Scientist: Which surface does the binder cover on this NUDIX family hydrolase from Erysipelotrichales? Here are the sequences.

Target: MEKKLDSQLIYDGKIIKLYKDSVLCDNGNKATREVVRHNGGVGILAIVDNKILLVKQFRYPNAITTLEIPAGKLELNENPKECALRELEEETGYSAKDAIKISKFLPTPGYSDEWLYIYQTQDVFKVENPRACDDDEMIEVIALDIDEAYKQVVSGKIFDSKTIIAIMHAYINKRST

Starting minibinder: GIKEALEEELEEVRENIEIFEEMLELVQELMFDDEYDDDDYEDYLDYLEWFIRQIIFGLEEMEQVLQEMIAKLS

A model of the two together, with the target as the first chain:
Amino acid sequence: MEKKLDSQLIYDGKIIKLYKDSVLCDNGNKATREVVRHNGGVGILAIVDNKILLVKQFRYPNAITTLEIPAGKLELNENPKECALRELEEETGYSAKDAIKISKFLPTPGYSDEWLYIYQTQDVFKVENPRACDDDEMIEVIALDIDEAYKQVVSGKIFDSKTIIAIMHAYINKRST
Amino acid sequence: GIKEALEEELEEVRENIEIFEEMLELVQELMFDDEYDDDDYEDYLDYLEWFIRQIIFGLEEMEQVLQEMIAKLS
Repeated sequence: MEKKLDSQLIYDGKIIKLYKDSVLCDNGNKATREVVRHNGGVGILAIVDNKILLVKQFRYPNAITTLEIPAGKLELNENPKECALRELEEETGYSAKDAIKISKFLPTPGYSDEWLYIYQTQDVFKVENPRACDDDEMIEVIALDIDEAYKQVVSGKIFDSKTIIAIMHAYINKRST
Repeated sequence: GIKEALEEELEEVRENIEIFEEMLELVQELMFDDEYDDDDYEDYLDYLEWFIRQIIFGLEEMEQVLQEMIAKLS
């Protein structure tokens, strides 16, 4: 267990806040902790005709194109379910009447307080005039058969953590029916 | 109240653990399947098992913290 002794805001960004904290460890020693504060994110598992809706997009930090479930950042005090449905519509043109939280996890607990929530849609339908993505986002929608998506997960072709979890969940549920 | 909120979070954490334990079992089944006995699959399946175990470990530590907090409010 560690007690915070001091906290210094180092960078106040649009997406993240970076802090440098001093802490007292259980052994009596002081340590420095670099902490990223982030509102977290949501991902959404949407299945249409036995195909998982995925998006292909470029991720600047690693300079790679990934295949991921639709996802977005939580705004301060935003309801995660509403965020998930909004991001689904904006990125794929589909929406749903409701969604159920199927998982949450800490993607980077060593330095960030971010939670990721995964929702699964109920009663998916295509929107005729969907809300548009941000104009700096280049997103391609891919519908992938559950079995094929699962094969890409287990072979390492799909490596985004929330997407691995969502596809494995979909495969397990399909296998049980 | 605070206690009820903690109890709801504890239940959610436990349900979440069960989900990841089922995923872990699936990966472990693949590790013993002859179809996935290739070196490329074995290395990646080891990574998937490790990844899922780290998630479960973090959730189990959260479970313990929540149990201790609830016990102090009793």

Colleague: Its two helices lie across a largely hydrophobic helical patch, including the target's V154, I164, I165, M168 and I172, and the neighbouring strand from K101 to F105. Every residue we discuss numbered above 100 is the target's; the rest are the binder's. Nothing has been assayed, so all structures and binding effects are computed.

Scientist: How would you describe the impact of L48V+I55Y on binding?

Colleague: Negative, the prediction says. In the second helix, L48 rests against I164 and I55 against F105. The variant cannot be placed reliably, so its contacts are unknown. Shortening one side chain and enlarging the other may spoil the fit, but either could be responsible.

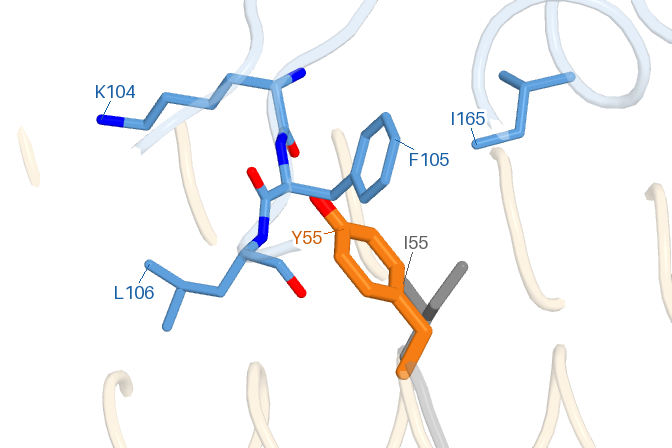
I55Y near target F105 and I165, overlaid on the earlier pose, with the old side chain gray, the new orange and target residues blue. In every panel, a dashed line is a polar contact in that particular model; the text goes by what most predictions agree on, which may be fewer bonds.

Scientist: Does F20W weaken the interaction?

Colleague: Yes, it is predicted to. F20, in the first helix, touches I165. With tryptophan the binding position becomes uncertain; perhaps the larger ring lacks room.

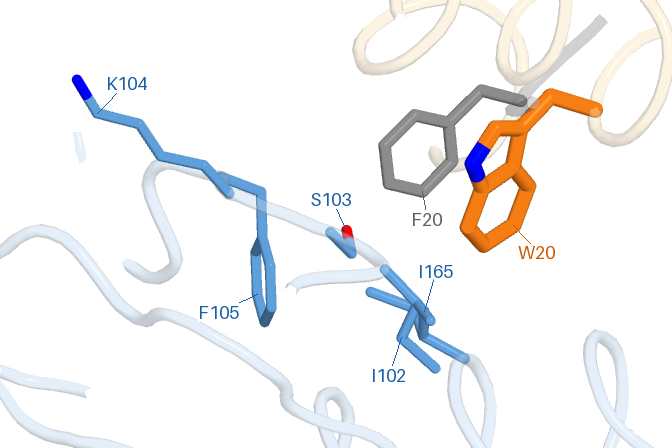
F20W near target F105 and I165.

Scientist: Say we engineered E22D+L26K into the binder. Gain, loss, or no real change?

Colleague: A predicted loss. Both first-helix residues touch I172, and L26 also reaches Y150 and Y171. No dependable arrangement emerges for the variant. Putting a charge among those hydrophobic groups could be costly, though the two changes aren't separated.

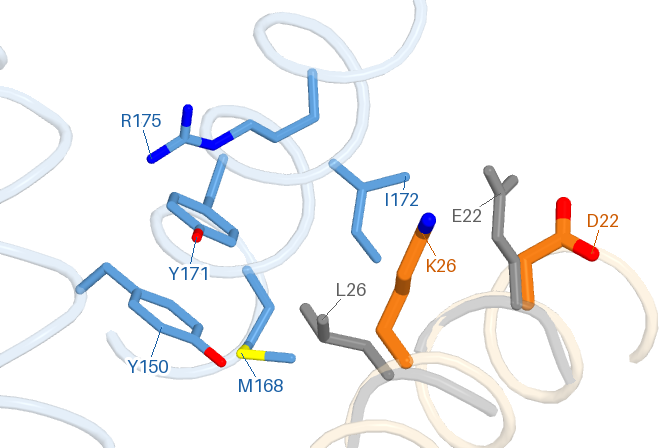
E22D+L26K near target Y150, Y171 and I172.

Scientist: What does E22Y do to binding?

Colleague: Nothing notable in the prediction. Tyrosine leans on I172 as glutamate did, suggesting this contact doesn't need a charge.

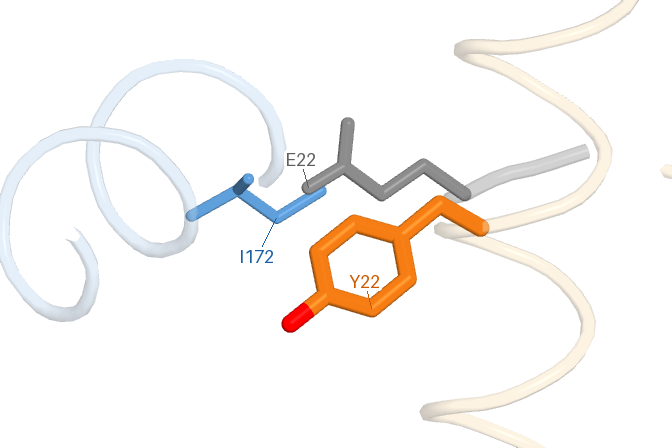
E22Y beside target I172.

Scientist: Is the E29Q variant a weaker or stronger partner?

Colleague: Neither, as modelled. E29, in the first helix, forms a salt bridge with R175, which neutral glutamine only grazes. That bridge seems to contribute little.

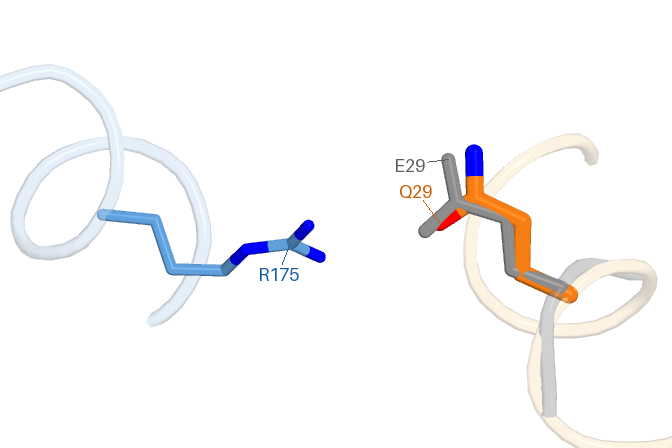
E29Q beside target R175.

Scientist: True or false: E22F makes the binder weaker.

Colleague: False; predicted binding barely shifts. Phenylalanine mostly loses the contact with I172, while Y44 gains a hydrogen bond to the V153 backbone. Neither aromatic at position 22 offers an advantage.

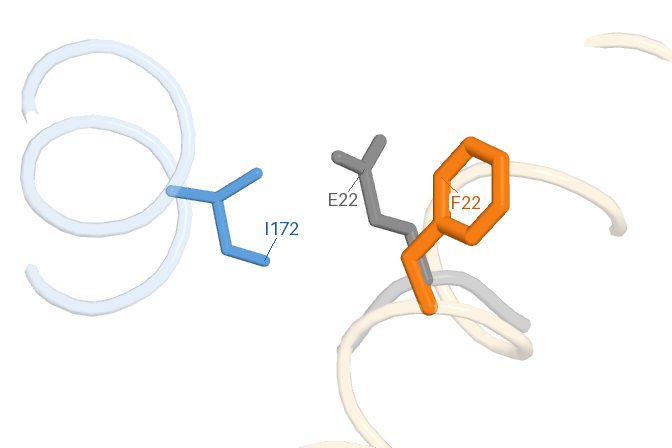
E22F beside target I172.

Scientist: How would you describe the impact of E12A?

Colleague: Negligible by prediction, with some doubt. Alanine cannot keep the first helix's salt bridge to K101, and the variant's placement is uncertain. The starting design is still the running best.

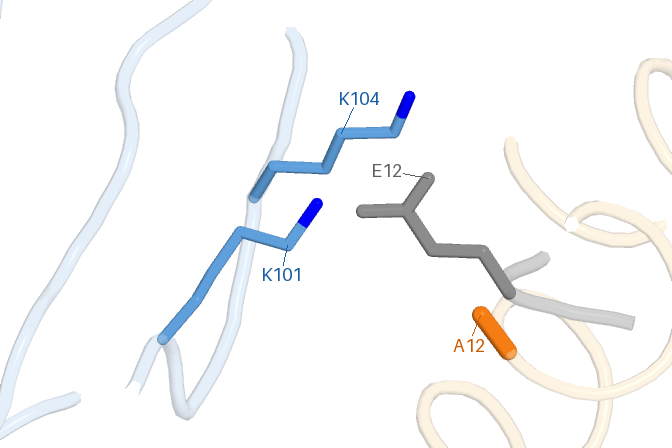
E12A near target K101 and K104.

Scientist: Does M62Y weaken the interaction?

Colleague: No, the modelled interaction tightens. M62, late in the second helix, only brushes W115, whereas tyrosine settles against it. L59 now meets W115 too, and F20 meets F105. The broad ring plausibly suits tryptophan's flat surface. This becomes the running best.

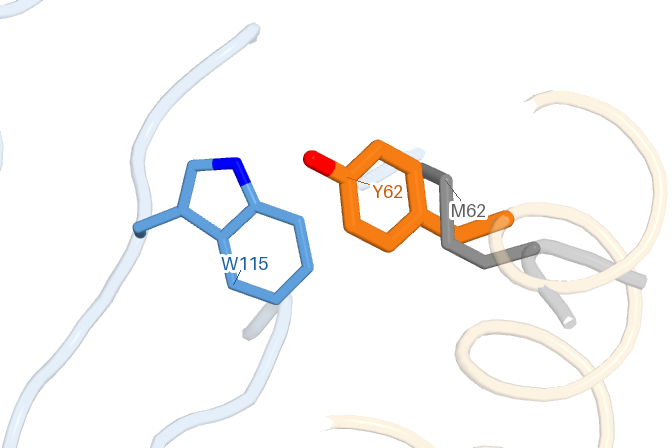
M62Y beside target W115.

Scientist: Say we add E12L. Gain, loss, or no real change?

Colleague: A computed loss. In the running best, E12 forms salt bridges with both K101 and K104, while leucine hardly reaches K101. Charge pairing may matter here, although alanine was tolerated in the starting design, where only the K101 bridge appeared.

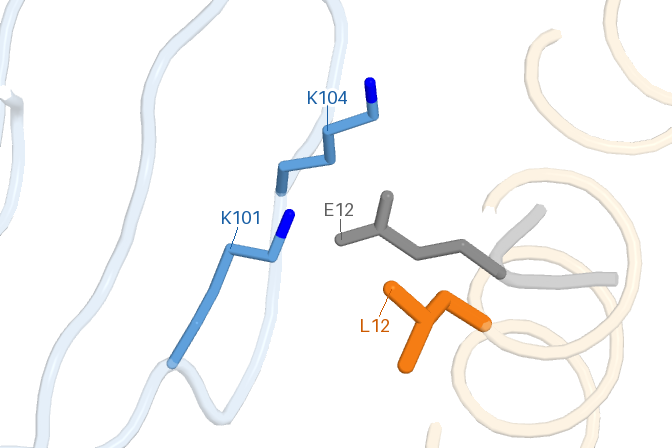
E12L near target K101 and K104.

Scientist: What does N16V+Y44N do to binding?

Colleague: It greatly strengthens predicted binding. In the first helix, N16 touched S103 and hydrogen-bonded to the K104 backbone; valine instead rests against K104. In the second, Y44 lay over V154, S155 and G156. Asparagine keeps the last two contacts and hydrogen-bonds to the backbone of V153 and V154, while L48 gains contact with V153. A compact amide may suit exposed backbone at this target helix's end, but neither change can be credited alone. Both join the running best.

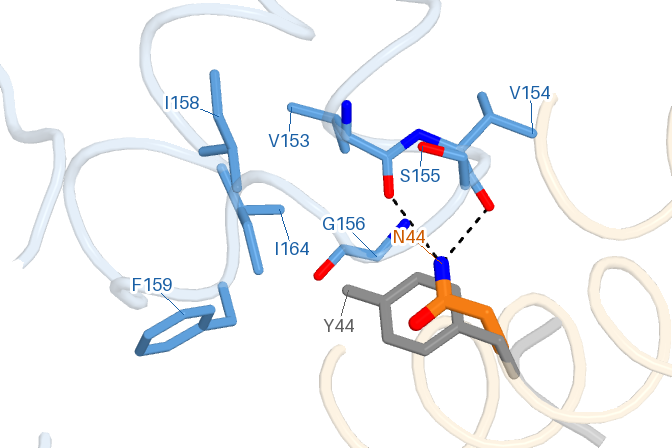
Y44N beside target V153, V154, S155 and G156.

Scientist: Is the F20N variant a weaker or stronger partner?

Colleague: Weaker, the prediction suggests. F20 spans F105 and I165, whereas asparagine just skims S103 and I165. E12 and V16 also lose hold of K104, and new contacts from V16, I19 and M23 apparently don't compensate. Since tryptophan also fared worse, phenylalanine may offer the appropriate size as well as hydrophobicity.

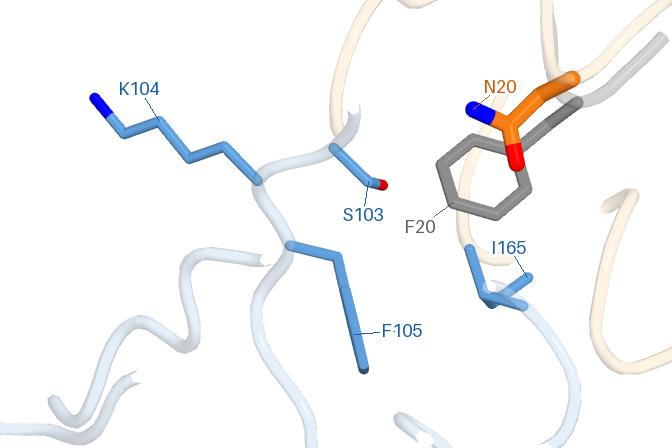
F20N near target S103, F105 and I165.

Scientist: True or false: L48A+F51R makes the binder weaker.

Colleague: True, it is predicted to be much weaker. L48 covers V153 and I164, and F51, a turn along, covers S161, I164 and I165. The variant has no trustworthy placement. Alanine could leave a gap and arginine could bury a charge; their shares are unknown.

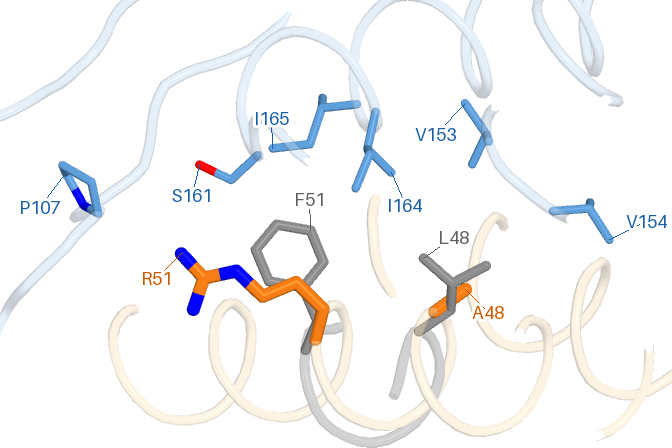
L48A+F51R near target V153, S161, I164 and I165.

Scientist: How would you describe the impact of L48Y alone?

Colleague: Strongly negative, as computed. Tyrosine keeps leucine's partners, reaches M168 and hydrogen-bonds to the V153 backbone. V27 also meets M168. But L30 leaves V154, and N44 trades its backbone bond to V153 for one to S155. The bulky ring may displace its neighbours, so added contacts needn't mean a better fit.

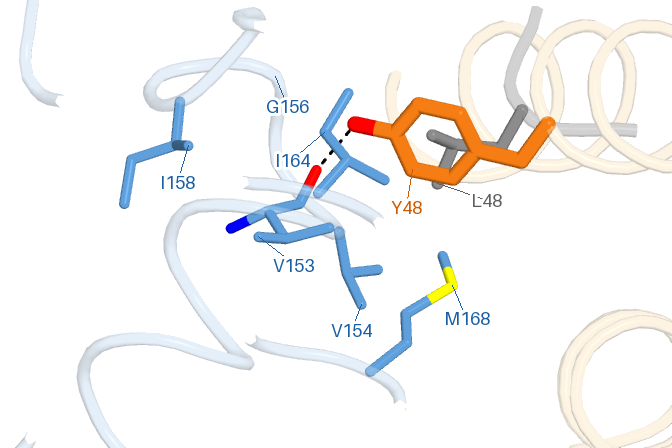
L48Y near target V153, I164 and M168.

Scientist: Does I52F weaken the interaction?

Colleague: No, it is expected to tighten. I52, in the second helix, touches only M168. Phenylalanine reaches I164 as well, and L26 gains contact with M168. The ring probably fills spare hydrophobic space, and it joins the running best.

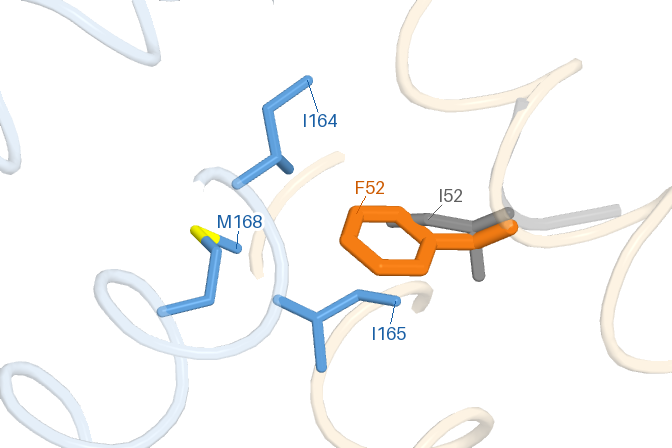
I52F near target I164 and M168.

Scientist: Say we introduce Y47W. Gain, loss, or no real change?

Colleague: No real change is predicted. Y47, in the second helix, has no consistent target partner, while tryptophan reaches I164. The contacts don't explain why that brings no benefit.

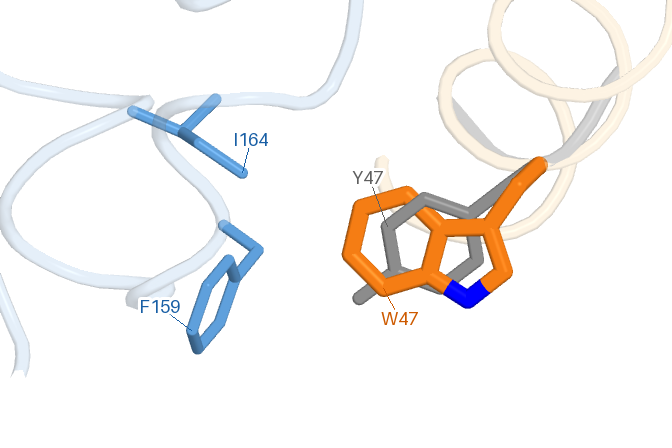
Y47W near target F159 and I164.

Scientist: What does Y36M+Y41H do to binding?

Colleague: Modelled binding holds steady. Methionine in the loop keeps Y36's contact with V154, and histidine in the second helix keeps Y41's with V154 and S155. Both seem adequate substitutes, but the running best keeps its tyrosines.

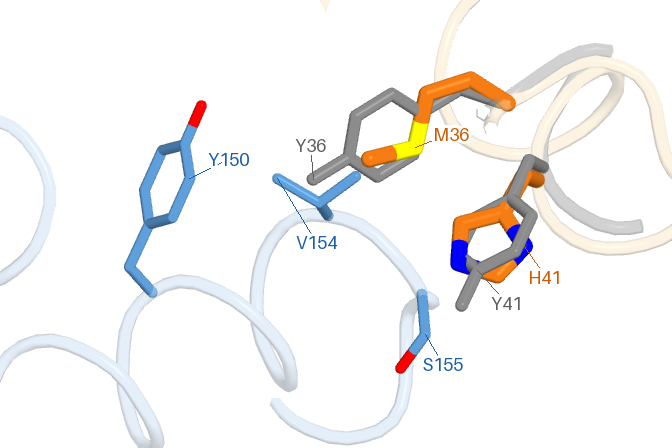
Y36M+Y41H near target V154 and S155.

Scientist: Is the L48Q+I55L variant a weaker or stronger partner?

Colleague: Much weaker, by prediction. Glutamine hydrogen-bonds to the V153 backbone but gives up leucine's hydrophobic contacts with V153 and I164, and F51 loses I164 too. L55 retains isoleucine's partners, F105 and I165. That points toward position 48, though the pair doesn't prove it.

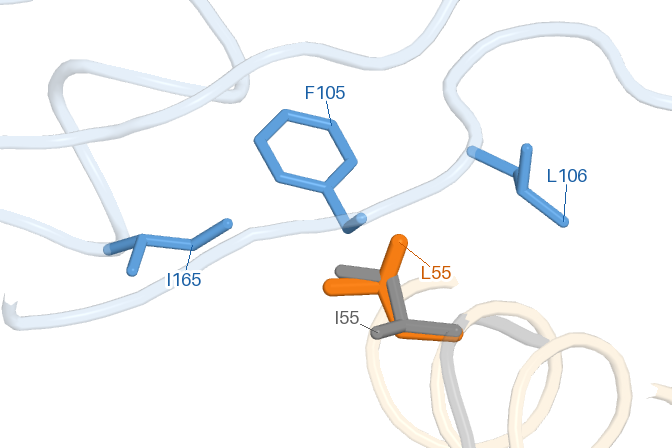
I55L near target F105 and I165.

Scientist: Which design is best overall?

Colleague: The one carrying N16V+Y44N+I52F+M62Y. It is predicted to bind far better than the start, with a confidently modelled interface.

Final binder: GIKEALEEELEEVREVIEIFEEMLELVQELMFDDEYDDDDYEDNLDYLEWFFRQIIFGLEEYEQVLQEMIAKLS

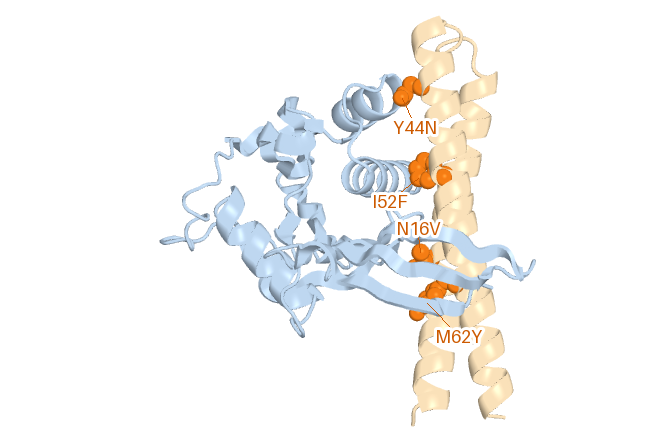
The final complex, with the target pale blue, the binder pale orange and side chains that differ from the start as orange spheres.

Scientist: So what does this target want from a binder?

Colleague: The predictions favor hydrophobic side chains sized to each site: F20 and I55 against F105 and I165; L48, F51 and F52 around I164; and M23 and L26 around M168. They also favor an aromatic at 62 against W115, glutamate at 12 near the lysines, and V16 together with N44, whose amide bonds to target backbone. Positions 22, 29, 36, 41 and 47 look more forgiving.

They argue against a bulkier or polar residue at 20, and against replacing L48, since every variant doing so fares worse. Charges at 26 or 51 look risky too, though each appears only alongside another change.